Q: The target is an Imm7 family immunity protein: MFEYHGWAVVHQDPYEDDNARLQQIVEELRKVITEYGDGSGVTDVRWINGHCMVWFAGCPNHRHDCVFGLFAWLAGHAPGSYGLLYIRDDESPDYNNAFEVWCLRRGRVEVRLDPFLSPCIPVLEDEHDPLKA

The starting minibinder is: SSEDLQRIENLIVFIKRGGMSKETLKRQLKYIKNEKIRKRAEKIVKENDLEGIVEEFKKVVEEMQ

Structure prediction before any mutation:
């Protein structure tokens, strides 16, 4: 199981008062979404109160890297952007029972383990009453 | 440039932590602005496996600093 949830607010650094420049970046973003799309997830780009916001989510059976391509593009071409990408991959060699949080800020990505959630794996089996043992 | 340096640094993270495939990685290289850096990155990706790509990208980052 591969599961991802992400969002970003799209900004062009360093001239954020140029709406034509931002609209140009968003037009290109729509093309990039098509280029990286595999048809298995959801991606949406909206203008809300003058801000461009992008959301993406999916739960394919196996890891694919389309979402990482999108996140890398945002980091490189819209470095004023900020956002989070929440990842779960139960086939990961090292992190198969954890959520990872990928942070986009000022054109740089960082990755940390999520301290709040873990995948729901053998928790249901651990719900057995210990007095039954 | 500092933008291309950051792009290469990010790609190292995506390969090591994200498991980015060579196919997706090749698409990211077209966005490197400096032609000399882009051509070098293209050669590195073509000639190496993912572990070798990380090692060669680290050398590129060192040279750009």
């Amino acid at each position: 199981m591969f599961e991802y949830h992400g969002w970003a607010v799209v900004h062009q650094d360093p001239y954020e008062d140029d709406n034509a420049r931002l609209q140009q970046i968003v037009e290109e973003l729509r093309k990039v979404i098509t280029e990286y799309g595999d048809g298995s997830g959801v991606t949406d780009v909206r203008w809300i109160n003058g801000h461009c916001m992008v959301w993406f989510a999916g739960c394919p059976n196996h890891r694919h890297d389309c979402v990482f391509g999108l996140f890398a593009w945002l980091a490189g071409h819209a470095p004023g952007s900020y956002g989070l990408l929440y990842i779960r991959d139960d086939e990961s060699p090292d992190y198969n029972n954890a959520f990872e949080v990928w942070c986009l800020r000022r054109g740089r990505v960082e990755v940390r383990l999520d301290p709040f959630l873990s995948p729901c794996i053998p928790v249901l089996e651990d719900e057995h009453d210990p007095l039954k043992a | 440039s500092s933008e291309d340096l950051q792009r290469i640094e990010n790609l190292i993270v995506f390969i090591k932590r994200g498991g980015m495939s060579k196919e997706t990685l090749k698409r990211q290289l077209k966005y490197i602005k400096n032609e000399k850096i882009r051509k070098r990155a293209e050669k590195i990706v073509k000639e190496n496996d993912l572990e070798g790509i990380v090692e060669e990208f680290k050398k590129v980052v060192e040279e750009m600093q």

A: The structures here are modeled, so every effect on binding is a prediction rather than a measurement.

Q: The first mutant changes the binder's T to N at position 24 and Q to R at 28. Is it a downgrade?

A: Yes, a large predicted downgrade. In the binder's second helix, T24 hydrogen-bonds to target D65, while Q28 bonds to target Y36 and the backbone of G69. The mutant has no reliable modeled placement, and either substitution could be responsible.

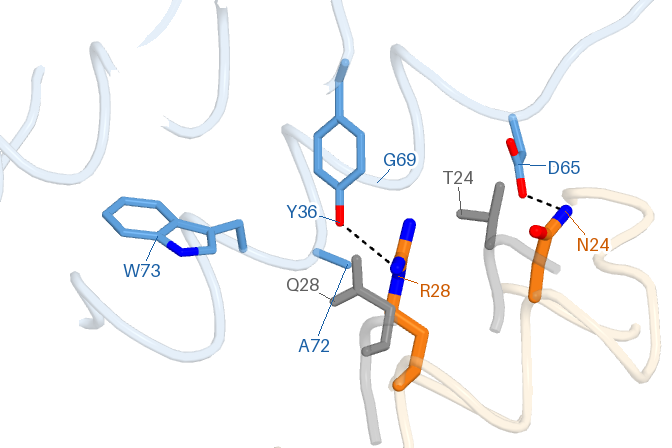
Q to R at 28 and T to N at 24 near target Y36, D65 and G69, with old side chains gray, new ones orange and target residues blue. Throughout, dashed lines are the polar contacts of just the one model drawn; a bond that most other predictions lack is treated as absent in the text.

Q: How would you classify E to K at position 9 with G to L at 18?

A: Strongly affinity-reducing, by prediction. E9, in the first helix, forms a salt bridge with target R108, which lysine would be expected to repel. G18, in the loop between the helices, bonds through its backbone to target R63. The mutant's placement is uncertain, and the two effects cannot be separated.

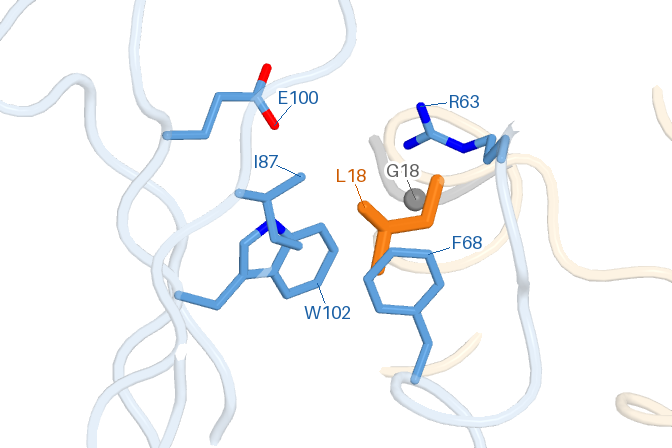
G to L at 18 near target R63, F68 and W102.

Q: Which direction does binding move with G to R at position 19?

A: Upward, in the prediction. This loop glycine only grazes target R63 and D65. Arginine reaches target F68 and W102 and forms salt bridges with D89 and E100. That apparently outweighs its closeness to positive R63 and the loss of two binder backbone bonds to that residue. This mutant becomes the parent sequence.

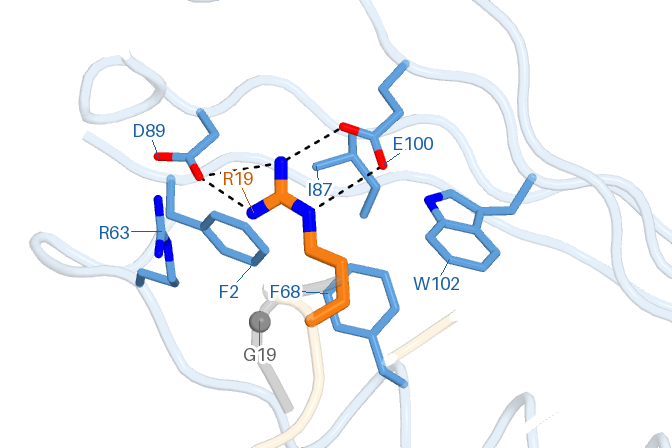
G to R at 19 among target R63, F68, D89, E100 and W102.

Q: Is Q to K at position 28 a step down from the parent sequence?

A: Yes, a steep predicted drop. Glutamine's neutral amide can both donate and accept hydrogen bonds, which may suit target Y36 and the G69 backbone better than lysine, which only donates. The mutant cannot be placed with confidence.

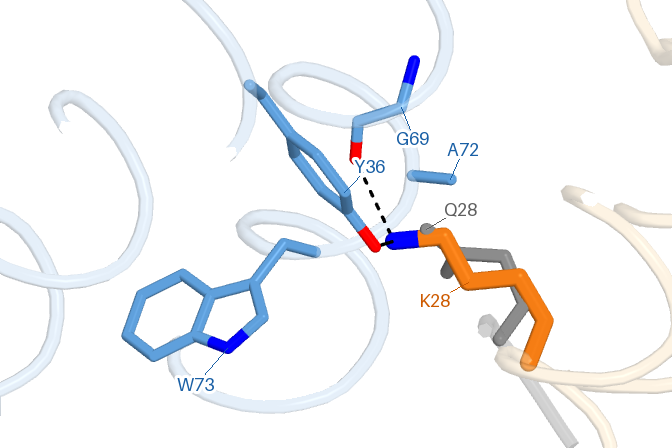
Q to K at 28 near target Y36, G69, A72 and W73.

Q: Does G to F at position 18 enhance affinity, reduce it or leave it alone?

A: It reduces predicted affinity. Glycine only brushes target R63, whereas phenylalanine bonds to it through the backbone and also touches target F2, D65, F68 and W102. Binder M20 gains contact with F68, but binder R19 loses both F68 and its salt bridge to D89. The ring seems to gain its contacts at its neighbor's expense.

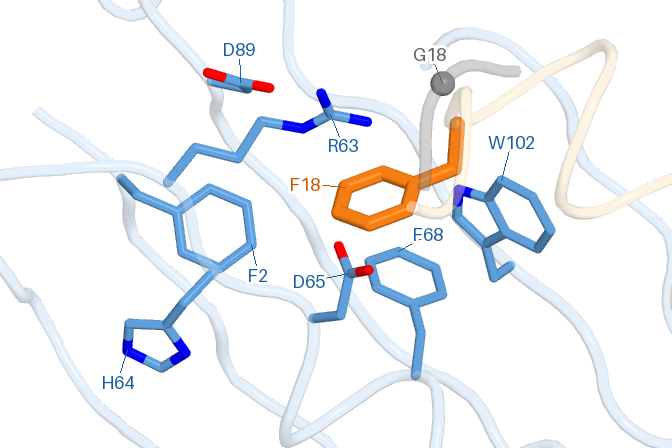
G to F at 18 among target F2, R63, D65, F68 and W102.

Q: Where does binding go with F to W at position 14 and T to S at 24?

A: Far downward, as modeled. F14, in the first helix, sits in a hydrophobic pocket of target F68, F71, A72, W102 and V109. Tryptophan is bulkier, while serine lacks the methyl group of threonine beside target D65. No dependable complex emerges to show which matters.

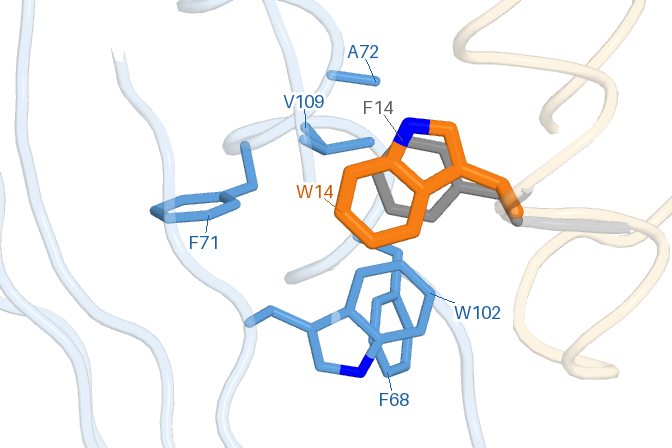
F to W at 14 among target F68, F71, A72, W102 and V109.

Q: Should F to A at position 14 count as a downgrade?

A: Yes, a severe one in the prediction, with no trustworthy placement. Alanine's methyl group probably leaves most of that pocket empty, suggesting that the phenyl ring is an anchor.

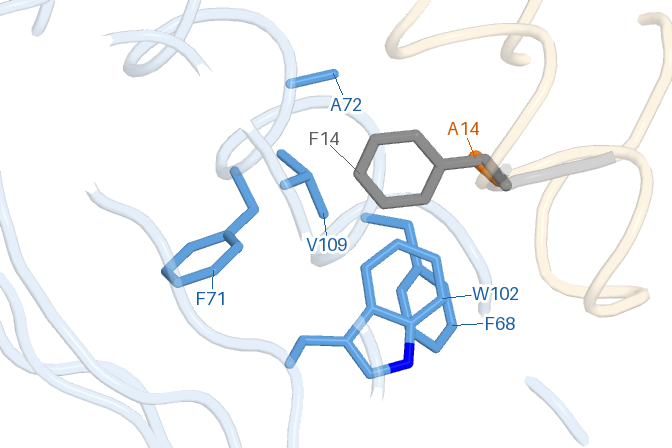
F to A at 14 with target F68, F71, A72, W102 and V109.

Q: How do you classify F to W at position 14 with R to A at 17?

A: As sharply reducing predicted affinity. W14 touches the same pocket residues as phenylalanine. At the end of the first helix, R17 lies against target W102 and V111, and alanine keeps only W102. So small a change in contacts does not explain the drop, and neither substitution is isolated.

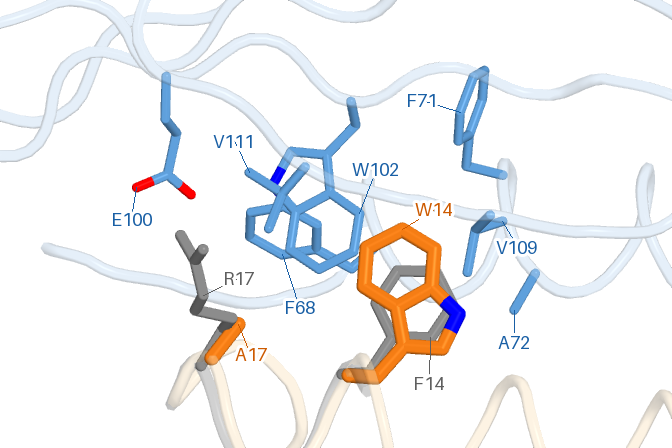
F to W at 14 and R to A at 17 near target F68, W102, V109 and V111.

Q: Which way does binding move with R to K at position 7 and R to L at 19?

A: Well downward, by prediction. K7, in the first helix, still touches target G76 but loses the hydrogen bond to its backbone. L19 contacts target R63, F68 and W102 but cannot form the salt bridges to D89 and E100. Binder G18 regains its bond to R63, and M20 meets F68. The lost charge pairs are a plausible cause, though position 7 may contribute.

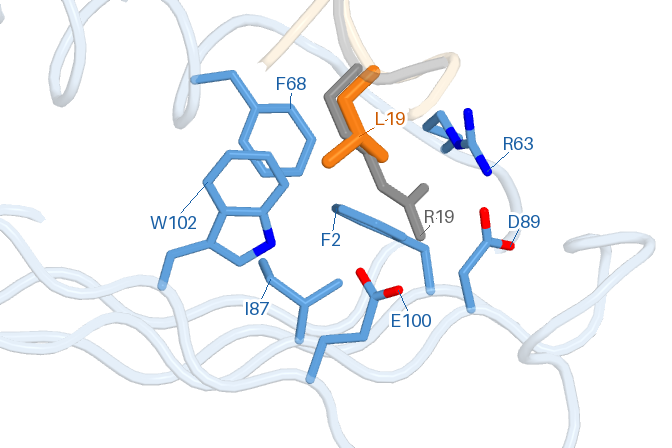
R to L at 19 among target R63, F68, D89, E100 and W102.

Q: Is Q to M at position 6 with R to P at 17 a downgrade?

A: No, a predicted upgrade, and the new parent sequence. M6, early in the first helix, stays against target G107 and R108 without glutamine's hydrogen bond to R108. P17 keeps target W102 and gives up V111. Binder M20 gains target F68, while R7 leaves target G76. These mostly lost contacts do not explain the improvement, and neither substitution can be credited alone.

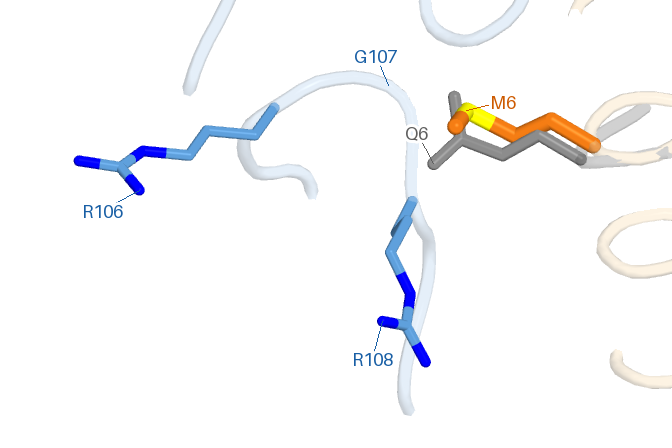
Q to M at 6 beside target R106, G107 and R108.

Q: What class does G to A at position 18 with Q to I at 28 fall into?

A: Heavily affinity-reducing, as computed. A18 gains a backbone bond to target R63 and touches F68 and W102. I28 bonds to target Y36 through its backbone and touches G69, but has no amide to bond with it. The first helix also appears to shift: R7 gains bonds to target G76 and H77, M6 leaves target G107 and R108, and N10 loses its bond to the target's V109 backbone. Either substitution could drive this.

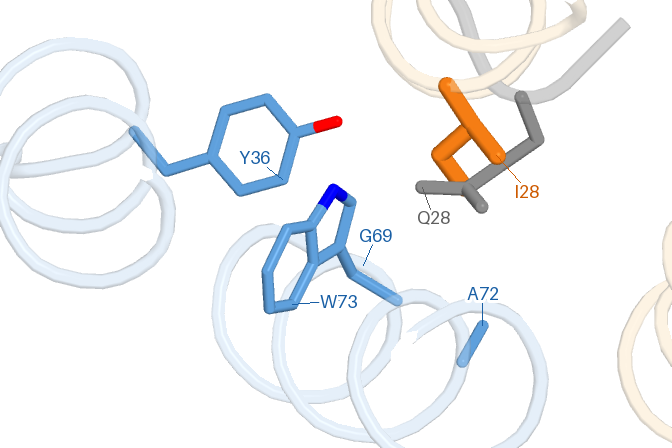
Q to I at 28 near target Y36, G69, A72 and W73.

Q: What happens to binding with V to L at position 13 and R to Y at 27?

A: It is predicted to fall a long way. V13, in the first helix, touches target W102 and V109, while leucine keeps only V109. Y27, in the second helix, stays against target Y36 and adds a hydrogen bond to E35. Binder M20 loses target F68. The lost hydrophobic contacts may outweigh the new bond.

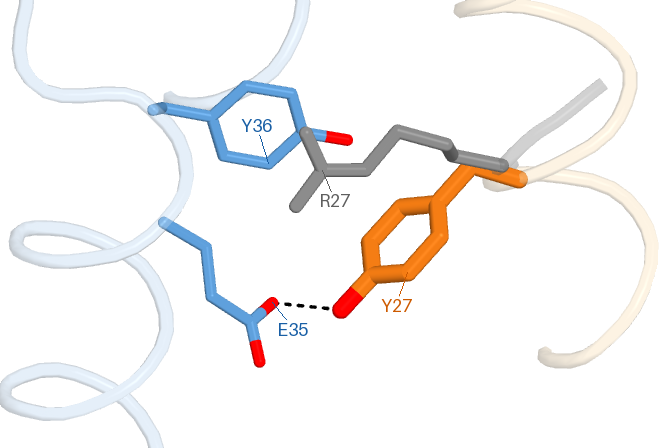
R to Y at 27 beside target E35 and Y36.

Q: Is G to F at position 18 a downgrade now that the parent sequence carries M6 and P17?

A: Yes, a large predicted one, and this time the binder's position is unresolved. Glycine hardly touches target R63, so its value may lie in letting the loop bend and leaving room for binder R19.

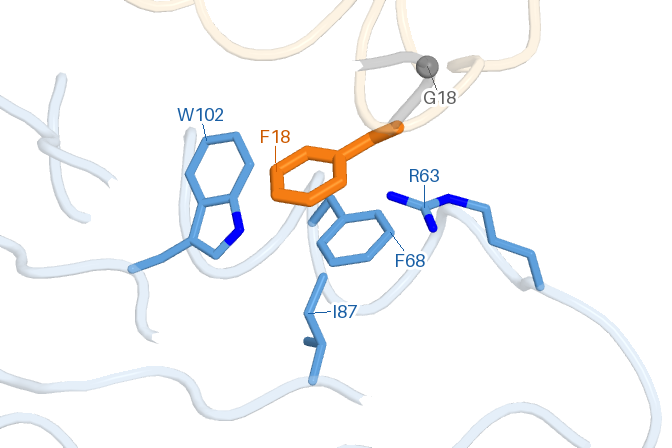
G to F at 18 near target R63, F68, I87 and W102.

Q: How would you class V to F at position 13 with T to K at 24?

A: Strongly affinity-reducing in the model, with no convincing placement. Phenylalanine may be too large for valine's spot against target W102 and V109. Lysine could in principle pair with target D65, but it removes threonine's hydroxyl. The cause remains open.

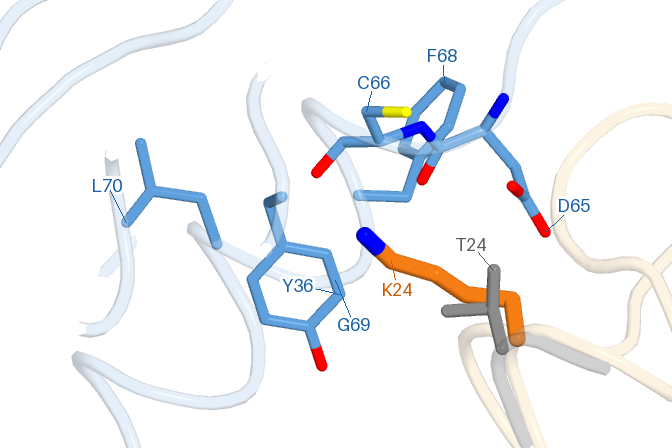
T to K at 24, laid onto the parent sequence's pose, near target Y36, D65 and G69.

Q: Which direction does binding take with P to H at position 17 and T to M at 24?

A: Upward, by prediction, and both substitutions enter the parent sequence. H17 keeps target W102 and recovers V111. M24 gives up the hydrogen bond to target D65 but stays against it and extends to Y36 and G69, while binder Q28 gains target A72. Fuller packing may explain the gain, though each substitution's share is unknown.

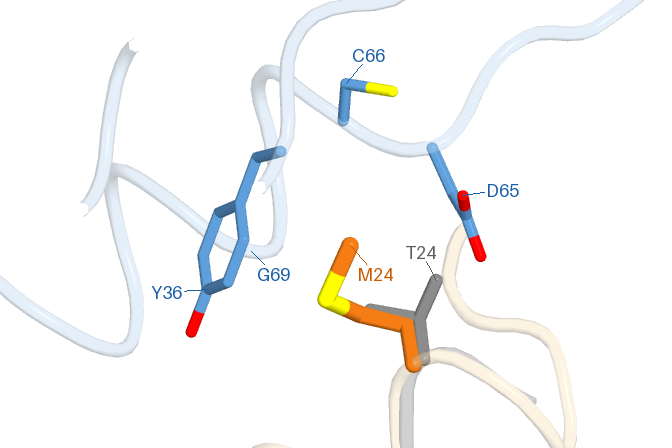
T to M at 24 among target Y36, D65, C66 and G69.

Q: Is Q to E at position 28 a step backward?

A: Yes, a big one for predicted binding. Glutamate has nearly the same shape, yet loses the bonds to target Y36 and G69 and only skims the site. Binder M20 also loses target F68, and S21 its bonds to target D65. A carboxylate cannot donate to a backbone carbonyl, so glutamine's particular chemistry seems to matter as well as its size.

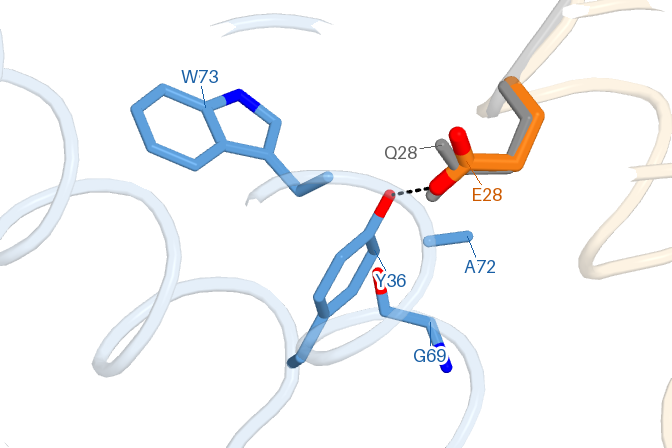
Q to E at 28 near target Y36, G69, A72 and W73.

Q: How do you classify R to M at position 19 with Q to F at 28?

A: Greatly affinity-reducing, as predicted, with no reliable complex. Methionine cannot form salt bridges with target D89 and E100, and phenylalanine cannot replace the amide's bonds to target Y36 and G69. Either loss might suffice.

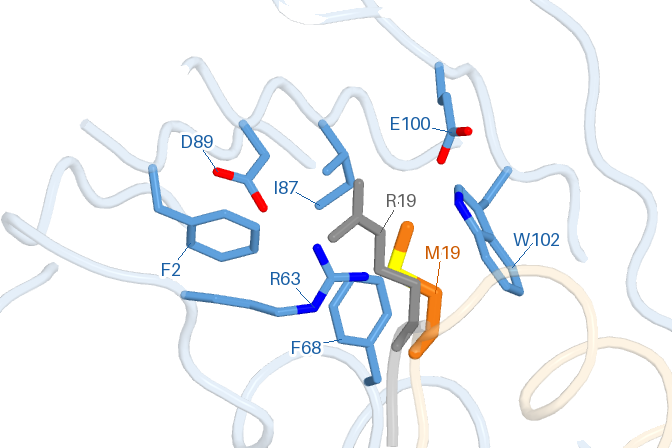
R to M at 19 among target R63, F68, D89, E100 and W102.

Q: Which design is best overall?

A: The one carrying M6, H17, R19 and M24. It is predicted to bind far better than the start, with a confidently modeled interface.

Its sequence is: SSEDLMRIENLIVFIKHGRMSKEMLKRQLKYIKNEKIRKRAEKIVKENDLEGIVEEFKKVVEEMQ

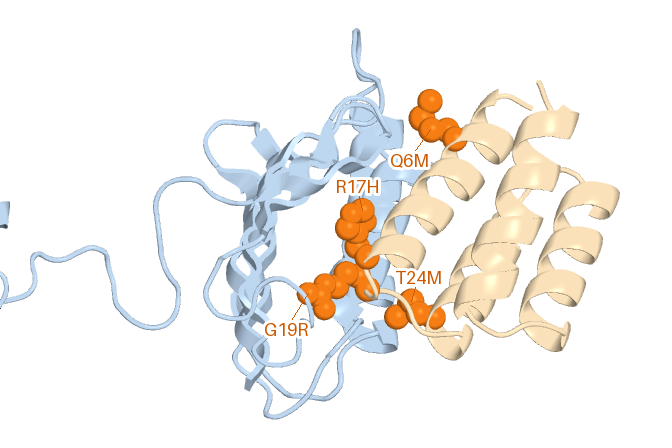
The whole final complex, with the target pale blue, the binder pale orange and the side chains that differ from the start as orange spheres.

Q: What does this target want from a binder?

A: The predictions favor phenylalanine at binder position 14 in the pocket around target F68 and W102, arginine at 19 reaching target D89 and E100, and glutamine at 28 bonding to target Y36 and G69. Glycine at 18 is favored too, probably for flexibility and space. Each has support from a single substitution.

M6, H17 and M24 supply packing, but arrived in paired changes, so their individual value is less certain. The modeled interface also uses E9 against target R108, N10 on the target's G107 and V109 backbone, V13 against target W102, and M20 against target F68. Binder S21 bonds to target D65, R27 pairs with target E35, and Y31 rests against target W73 and H77.

The predictions argue against shrinking 14, adding bulk at 18 or putting either charge at 28. From paired changes only, they also discourage larger residues at 13 or 14 and hydrophobic replacements at 19 or 28. They do not favor extra contacts that come at the cost of these anchors.